# Mutating a minibinder against a VRR-NUC domain

The target was a VRR-NUC domain from Eubacteriales.

Target sequence: MDRYTSNKNKEGYTDLTACKGIKRADKGNPVKPKTTEADEQKALIQWAKFQEKKYSELKMLMHVPNEGKRSPRYGAELKRLGLQAGFPDLALFVPRNGKAALFIEMKVGRNKCTDNQKKWIRNLLEQGYEVKVCYSCEEAIQVIKKYLNI

Starting binder: MKALELLKKLKERFPVSPSSKKKVEQLEGILKSAQKDVGKNKEIAKALYIIMLKMIEGFEAEIKKMASKDPDFSKLFEEFLKEAFKEIKEAMK

A model of the two together, with the target as the first chain:
């Protein structure tokens, strides 16, 4: 058993990967995994967590809970409004530059804002919030640094 | 306002956990933003209130654990929720 599975897998793994061309077919037509909006958001939150010691305002960056997975126990009326379709994914509740907070809508690739997202962005901008649409964690970092002047 | 004062009192009674301290500070930030929006925009006030409630529900297991050990914490937390809900309901009018 050990020689059958261990040694043949070791030698067959090397020969199998080189001979089958699965690796070369992937290389010849590479399919890179795309990140999701959730992956970019997670990376951003992780960055903020690492930087909190240097810039304490970053502890205020948070995910906006956009799905009604729970019913609020004190507000049956608010339960019926629990889905905030199109509300931005991320919030930084730190006032700066005359703005009450920063909201970030995260996108990946060529994805466009929905009509509901556009309505929320307009409404928030008109009410003295800053709102940015970002297409990567790296872009969102620069937006946050500029907002906080750091 | 009265909800923010109650939240500050609650903050003093939390055990020293970096995670729960951070969550309370985030709740303070949301409540401060909601207070600035009072009477300005009902849809934004609703959204901020929903965000705050969902954060509190995500924190509820820790709150219940603390409340079982400290009846004064439990009473203070219920009063905080009552006042926060009252303030946001008034903002939505």

All structures and binding changes here were computed, and none was checked by experiment.

## Trial 1: Lys22Glu + Gln26Phe + Ile44Trp

In the binder's second helix, Lys22 formed a salt bridge with target Glu52, and Gln26 hydrogen-bonded to the backbone of target Lys59. In its third helix, Ile44 lay against target Asn123, Leu124 and Gln127.

The variant underperformed the starting design by far in silico, with no reliable binding pose. Charge repulsion, a lost hydrogen bond or crowding could each have been responsible.

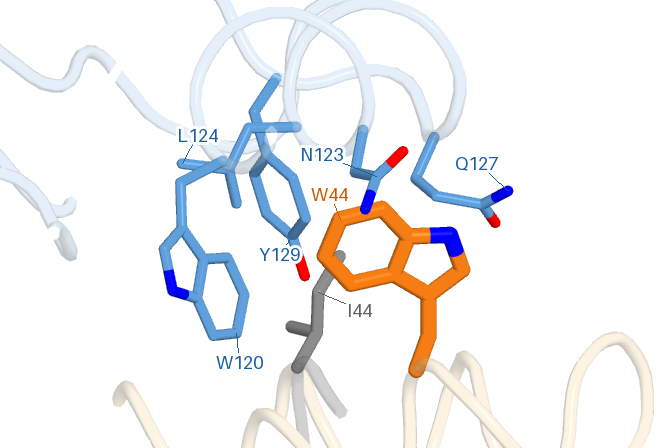
Ile44Trp near target Asn123, Leu124 and Gln127, with the old side chain gray, the new one orange and target residues blue. Each close-up shows one of several predicted models, with close polar atoms joined by dashes; the text follows the consensus of the predictions, so the two can differ.

## Trial 2: Ile44Tyr + Tyr49Trp

Binder Ile44 sat against target Leu124 and its neighbors, while Tyr49, on the same helix, made no lasting target contact.

In silico, this pair underperformed badly and could not be placed with confidence. A ring may fit poorly at position 44, though Trp49 could also have disturbed the binder.

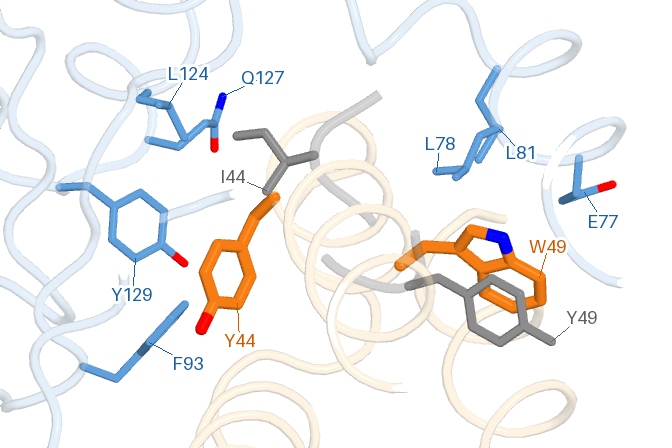
Ile44Tyr + Tyr49Trp with target Leu78, Leu81, Leu124 and Gln127.

## Trial 3: Glu57Ala + Leu81Glu

Binder Glu57 rested against target Arg70. Binder Leu81, in the fourth helix, touched target Tyr74.

The variant outperformed the starting design in silico and became the running best. Ala57 only grazed the target. Glu81 kept the Tyr74 contact, added a hydrogen bond to it and replaced binder Glu78 as the salt-bridge partner of target Arg73. A carboxylate plausibly suits this arginine and tyrosine pair, although neither mutation was tested alone.

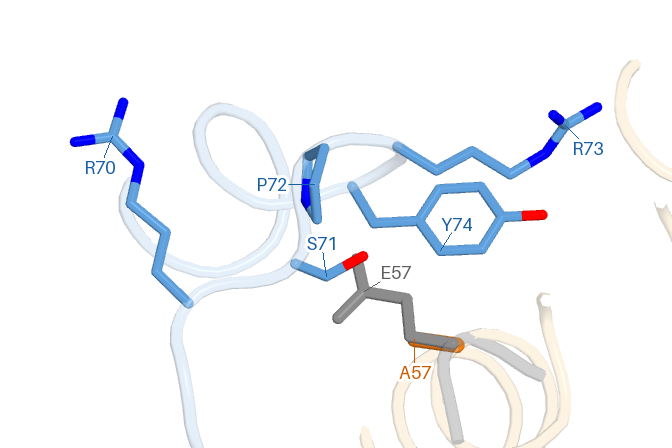
Glu57Ala beside target Arg70, Ser71 and Tyr74.

## Trial 4: Gln26His + Leu48Trp

Binder Gln26 bonded to the backbone of target Lys59, and Leu48 leaned on target Phe93.

This combination fell far short of the running best in silico, yielding no dependable pose. Histidine may not reproduce glutamine's reach, and tryptophan may overfill the space beside Phe93.

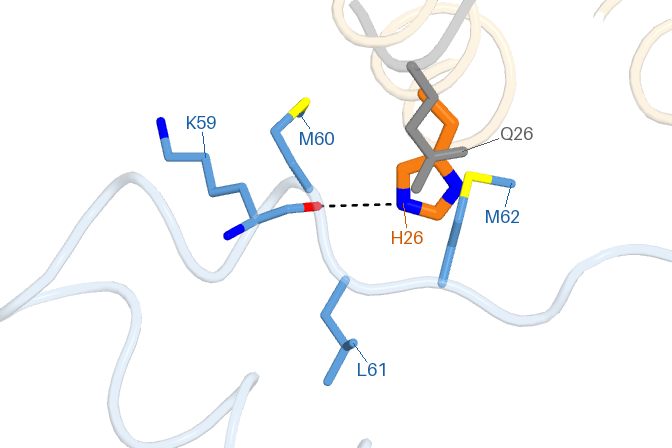
Gln26His beside target Lys59, Met60 and Met62.

## Trial 5: Glu25Gln + Ile44Met

Binder Glu25 brushed target Lys59 and Met60, while Ile44 nestled against target Leu124, Gln127 and Tyr129.

Mild as they looked, the mutations underperformed heavily in silico and left the pose uncertain. With methionine, tyrosine and tryptophan all in losing variants, isoleucine's compact, branched shape may matter, though the lost charge at position 25 was another suspect.

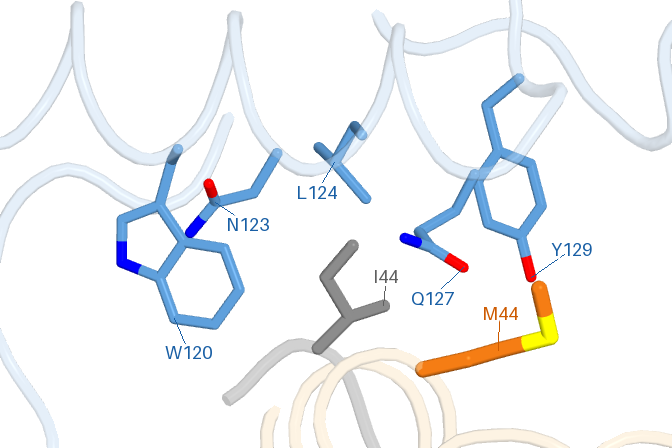
Ile44Met near target Leu124, Gln127 and Tyr129.

## Trial 6: Ile30Leu + Leu53Pro

Binder Ile30 contacted target Met62 and Phe93. Leu53, midway along the third helix, contacted target Tyr74 and Leu78.

The result was severe underperformance in silico, without a trustworthy pose. Proline cannot donate a backbone hydrogen bond and probably disrupted the helix, masking any effect of Leu30.

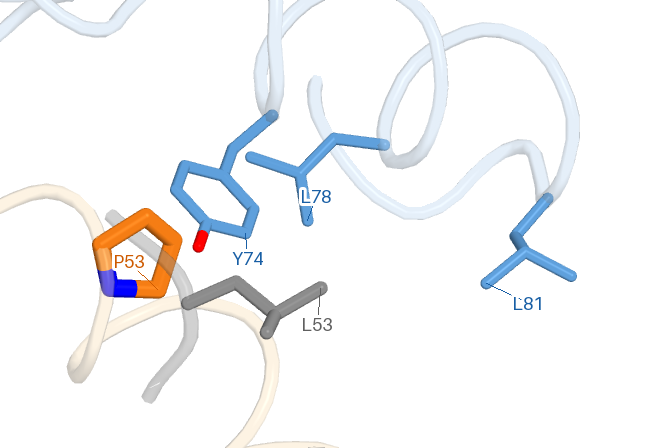
Leu53Pro near target Tyr74, Leu78 and Leu81.

## Trial 7: Lys22Leu + Ala47Leu

Binder Lys22 paired with target Glu52, and Ala47 faced target Phe87 and Trp120.

The running best far outperformed this variant in silico, and no convincing complex emerged. Leucine could not keep the salt bridge at position 22, and its branching may have fitted poorly at 47.

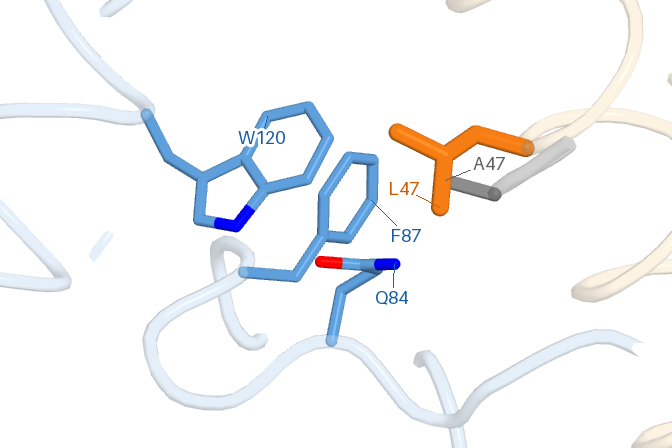
Ala47Leu beside target Gln84, Phe87 and Trp120.

## Trial 8: Lys54Gln + Asp70Ser + Lys89Arg

Binder Lys54 hydrogen-bonded to the backbone of target Pro65 and Asn66 and touched target Leu78. Binder Asp70 and Lys89 had no stable target contacts.

Together they outperformed the running best in silico and were carried forward. Gln54 lay against target Pro65, Glu67 and Leu78, and binder Asn41 gained a hydrogen bond to target Asn123. Ser70 and Arg89 stayed out of contact. Neutral glutamine may settle more easily beside this loop, but the contacts did not clearly explain the gain.

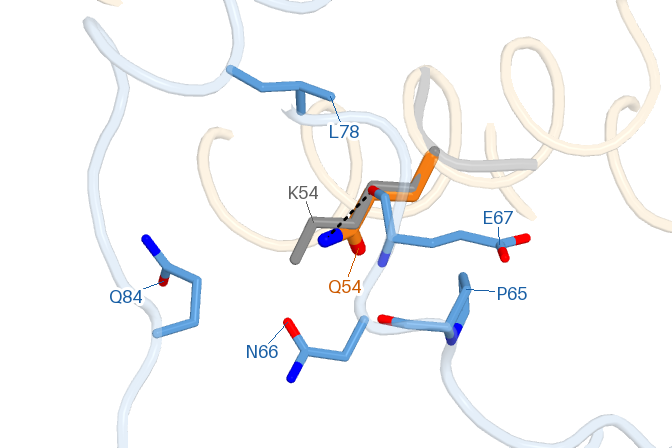
Lys54Gln near target Pro65, Glu67 and Leu78.

## Trial 9: Leu48Gln + Phe85Leu

Binder Leu48 met target Phe93, while Phe85, in the fourth helix, covered target Tyr74 and Glu77.

In silico, the pair underperformed by a wide margin. Gln48 traded Phe93 for a hydrogen bond to target Tyr129, and Leu85 scarcely reached Tyr74. That bond apparently could not offset the lost nonpolar packing.

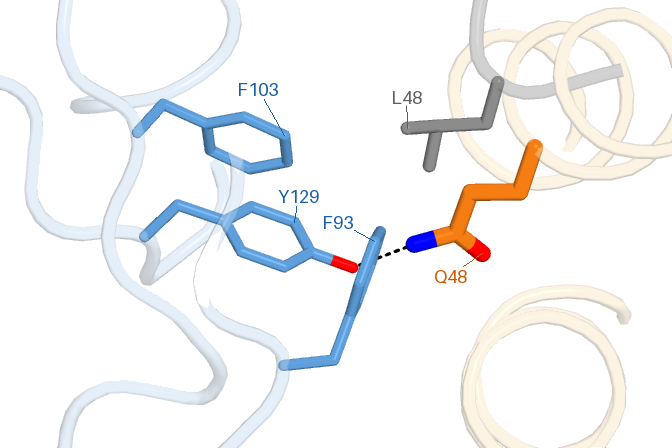
Leu48Gln near target Phe93, Phe103 and Tyr129.

## Trial 10: Asp37Phe + Glu60Asp

Binder Asp37 hydrogen-bonded to target Tyr129. Binder Glu60 did the same with target Ser71 and touched Tyr74.

This variant underperformed in silico. Phe37 rested on target Gln127 and Tyr129, and the shorter Asp60 formed a salt bridge with target Arg73. Both original hydrogen bonds vanished, as did the one from binder Asn41 to target Asn123, perhaps outweighing the new contacts.

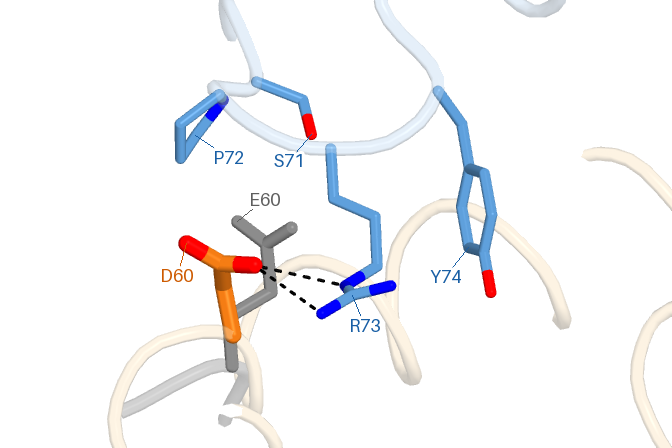
Glu60Asp beside target Ser71, Arg73 and Tyr74.

## Trial 11: Gln26Arg + Ala47Tyr

Binder Gln26 bonded to the backbone of target Lys59, and Ala47 sat against target Gln84, Phe87 and Trp120.

A large underperformance followed in silico. Arg26 kept its bond and added one to the backbone of target Leu61. Tyr47 touched target Leu83 in place of Gln84, which binder Ile50 also lost. The bulky ring may have nudged the third helix out of position.

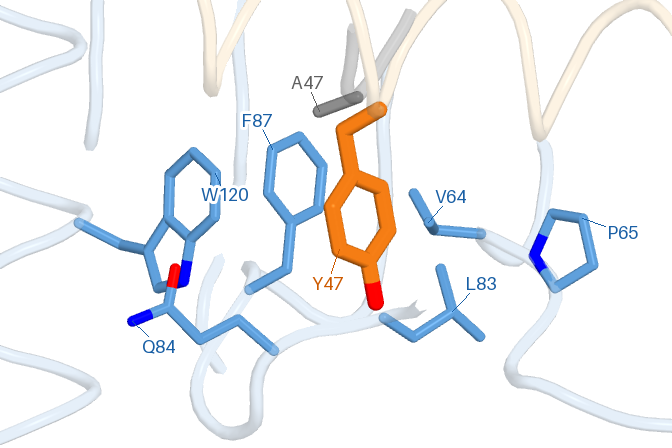
Ala47Tyr among target Leu83, Gln84, Phe87 and Trp120.

## Trial 12: Lys36Phe + Glu43Gln

Binder Lys36 lay along target Ala100 and Tyr129 and hydrogen-bonded to the backbone of Gln127. Binder Glu43 only skimmed the target around Trp120.

The running best outperformed this pair in silico. Gln43 gained packing on Trp120 and a hydrogen bond to target Asn123, but Phe36 made little contact. Losing lysine's reach and backbone bond was the likelier cost.

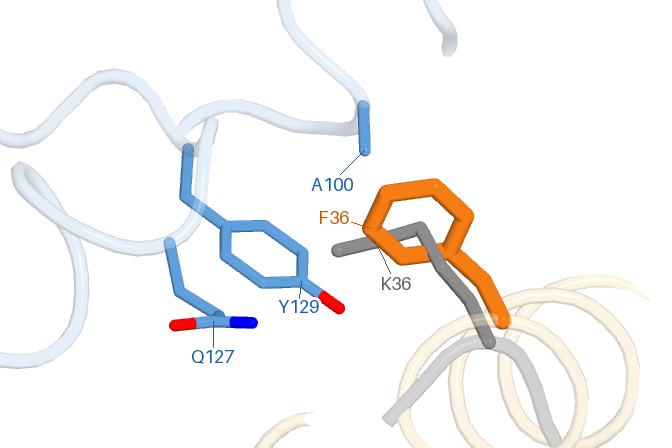
Lys36Phe near target Ala100, Gln127 and Tyr129.

## Trial 13: Gln54Leu + Phe77His + Phe85Arg

Binder Gln54 touched target Pro65, Glu67 and Leu78. Binder Phe77 grazed target Tyr74, and Phe85 lay against Tyr74 and Glu77.

These mutations underperformed sharply in silico. Leu54 lost Glu67, His77 remained peripheral, and Arg85 gave up Tyr74 for a salt bridge with Glu77. As in trial 9, an aromatic ring at position 85 may have been hard to replace.

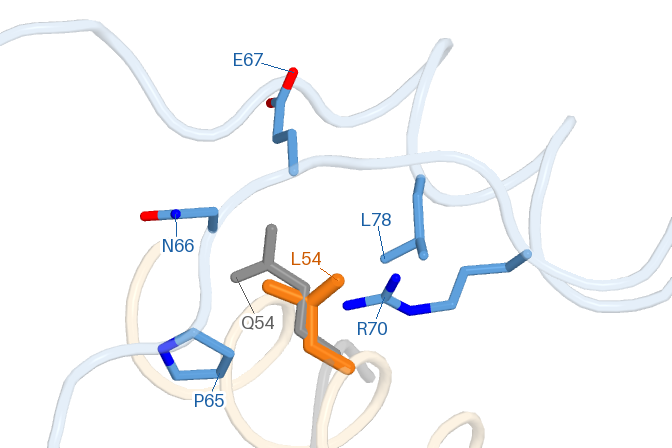
Gln54Leu near target Pro65, Glu67 and Leu78.

## Trial 14: Ser33Asn + Ala67Met

Binder Ser33 touched target Phe93 and Tyr129, bonding to the latter through its own backbone. Ala67, in the third helix, had no persistent target contact.

The variant outperformed the running best in silico and replaced it. Asn33 hydrogen-bonded to Tyr129, Met67 reached target Arg73, and binder Glu60 gained a bond to the Arg73 backbone. Either longer side chain could have helped, asparagine through its amide or methionine by lying along the arginine.

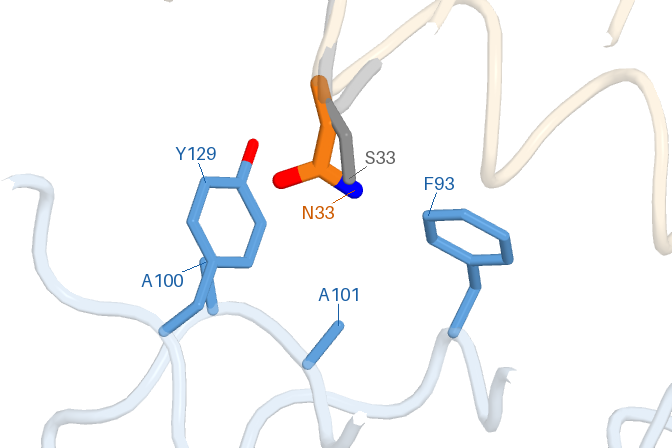
Ser33Asn near target Phe93, Ala100 and Tyr129.

## Trial 15: Glu25Asp + Glu81Asp

Binder Glu25 hardly touched target Met60, whereas Glu81 formed a salt bridge with target Arg73 and a hydrogen bond with Tyr74.

The pair roughly matched the running best in silico and was not adopted. Asp25 stayed marginal and Asp81 kept both interactions, suggesting that the carboxylate mattered more than side-chain length.

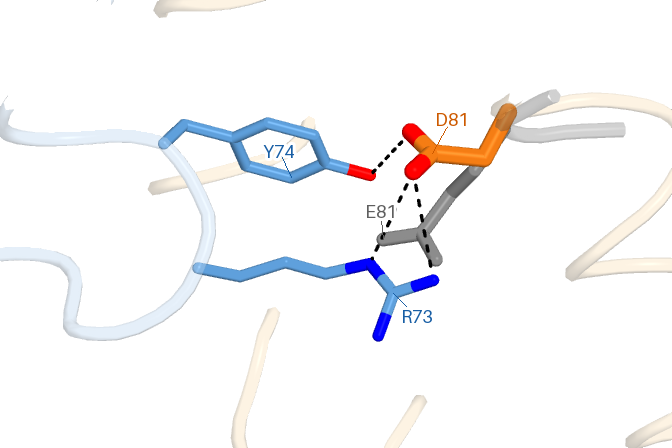
Glu81Asp beside target Arg73 and Tyr74.

## Trial 16: Asp37Gln + Ala47Gln + Ile88Leu

Binder Asp37 hydrogen-bonded to target Gln127 and Tyr129, Ala47 faced target Gln84, Phe87 and Trp120, and Ile88 touched target Leu81.

In silico, the variant about tied with the running best, which was retained. Gln37 lost both bonds, and Leu88 kept its contact. Gln47 preserved alanine's contacts, reached target Leu83 and bonded to the Gln84 backbone. Gains and losses may have canceled, and position 47 evidently had room for a flexible polar side chain.

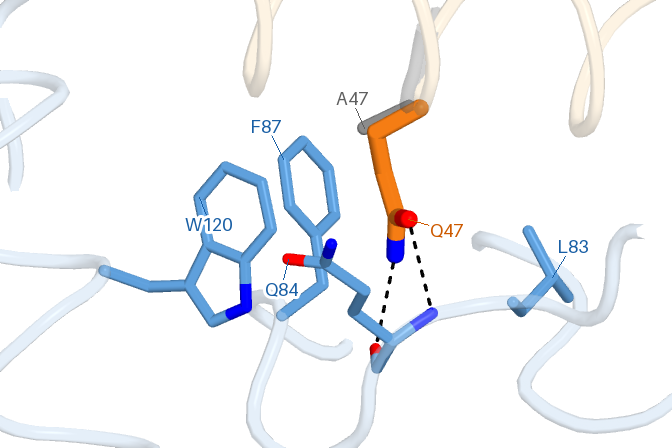
Ala47Gln among target Leu83, Gln84, Phe87 and Trp120.

## Trial 17: Asn41Gln + Leu53Glu

Asn41, in a binder loop, hydrogen-bonded to target Asn123 and Gln127. Binder Leu53 pressed against target Tyr74 and Leu78.

This pair greatly underperformed in silico. Gln41 lost both bonds, while Glu53 kept leucine's neighbors, probably at the cost of burying a charge against nonpolar surface.

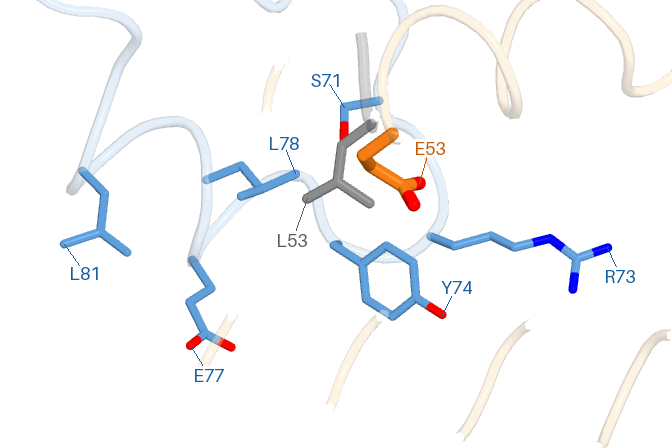
Leu53Glu near target Tyr74, Glu77 and Leu78.

## Trial 18: Lys22Phe + Leu48Asn + Ile50Leu

Binder Lys22 paired with target Glu52, Leu48 touched target Phe93, and Ile50 met target Leu81 and Gln84.

The variant underperformed drastically in silico, with no credible pose. Removing the salt bridge and making position 48 polar echoed earlier losses, so Leu50 could not be judged separately.

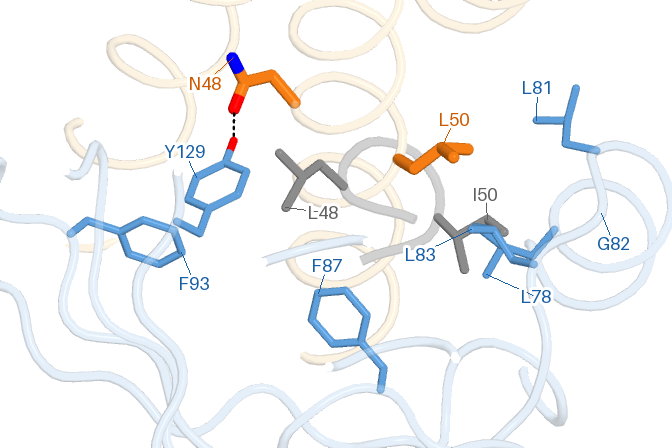
Ile50Leu + Leu48Asn with target Leu81, Phe87 and Phe93.

## The final design

The best design came from trial 14 and carried Ser33Asn + Lys54Gln + Glu57Ala + Ala67Met + Asp70Ser + Leu81Glu + Lys89Arg. It far outperformed the starting design in silico, with a confidently predicted interface.

Final binder: MKALELLKKLKERFPVSPSSKKKVEQLEGILKNAQKDVGKNKEIAKALYIIMLQMIAGFEAEIKKMMSKSPDFSKLFEEFEKEAFKEIREAMK

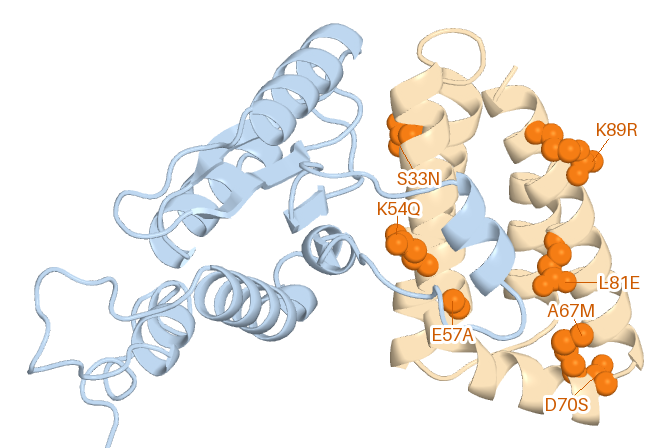
The final complex, with the target pale blue, the binder pale orange and side chains that differ from the start as orange spheres.

## What this target wants

Because mutations always came in groups, preferences at single positions are inferences.

The predictions favored a nonpolar center: binder Ile44 against target Leu124, Ile30 and Leu48 against Phe93, and Leu53 and Phe85 against Tyr74. Binder Ile51 and Met55, never varied, covered target Pro65. Position 47 accepted alanine or glutamine, whereas variants with leucine or tyrosine there fared poorly.

Around that center, they favored well-placed polar groups: binder Lys22 for target Glu52, Gln26 for the Lys59 backbone, Asn33 and Asp37 for Tyr129, Asn41 for Asn123 and Gln127, and Gln54 beside Glu67. The target's Ser71 to Tyr74 loop suited Glu60, Met67 and either acidic residue at binder position 81.

They argued against replacing Lys22 or Ile44, putting proline in the third helix, introducing polar groups at 48 or 53, and trading the ring of Phe85 for a smaller or charged side chain.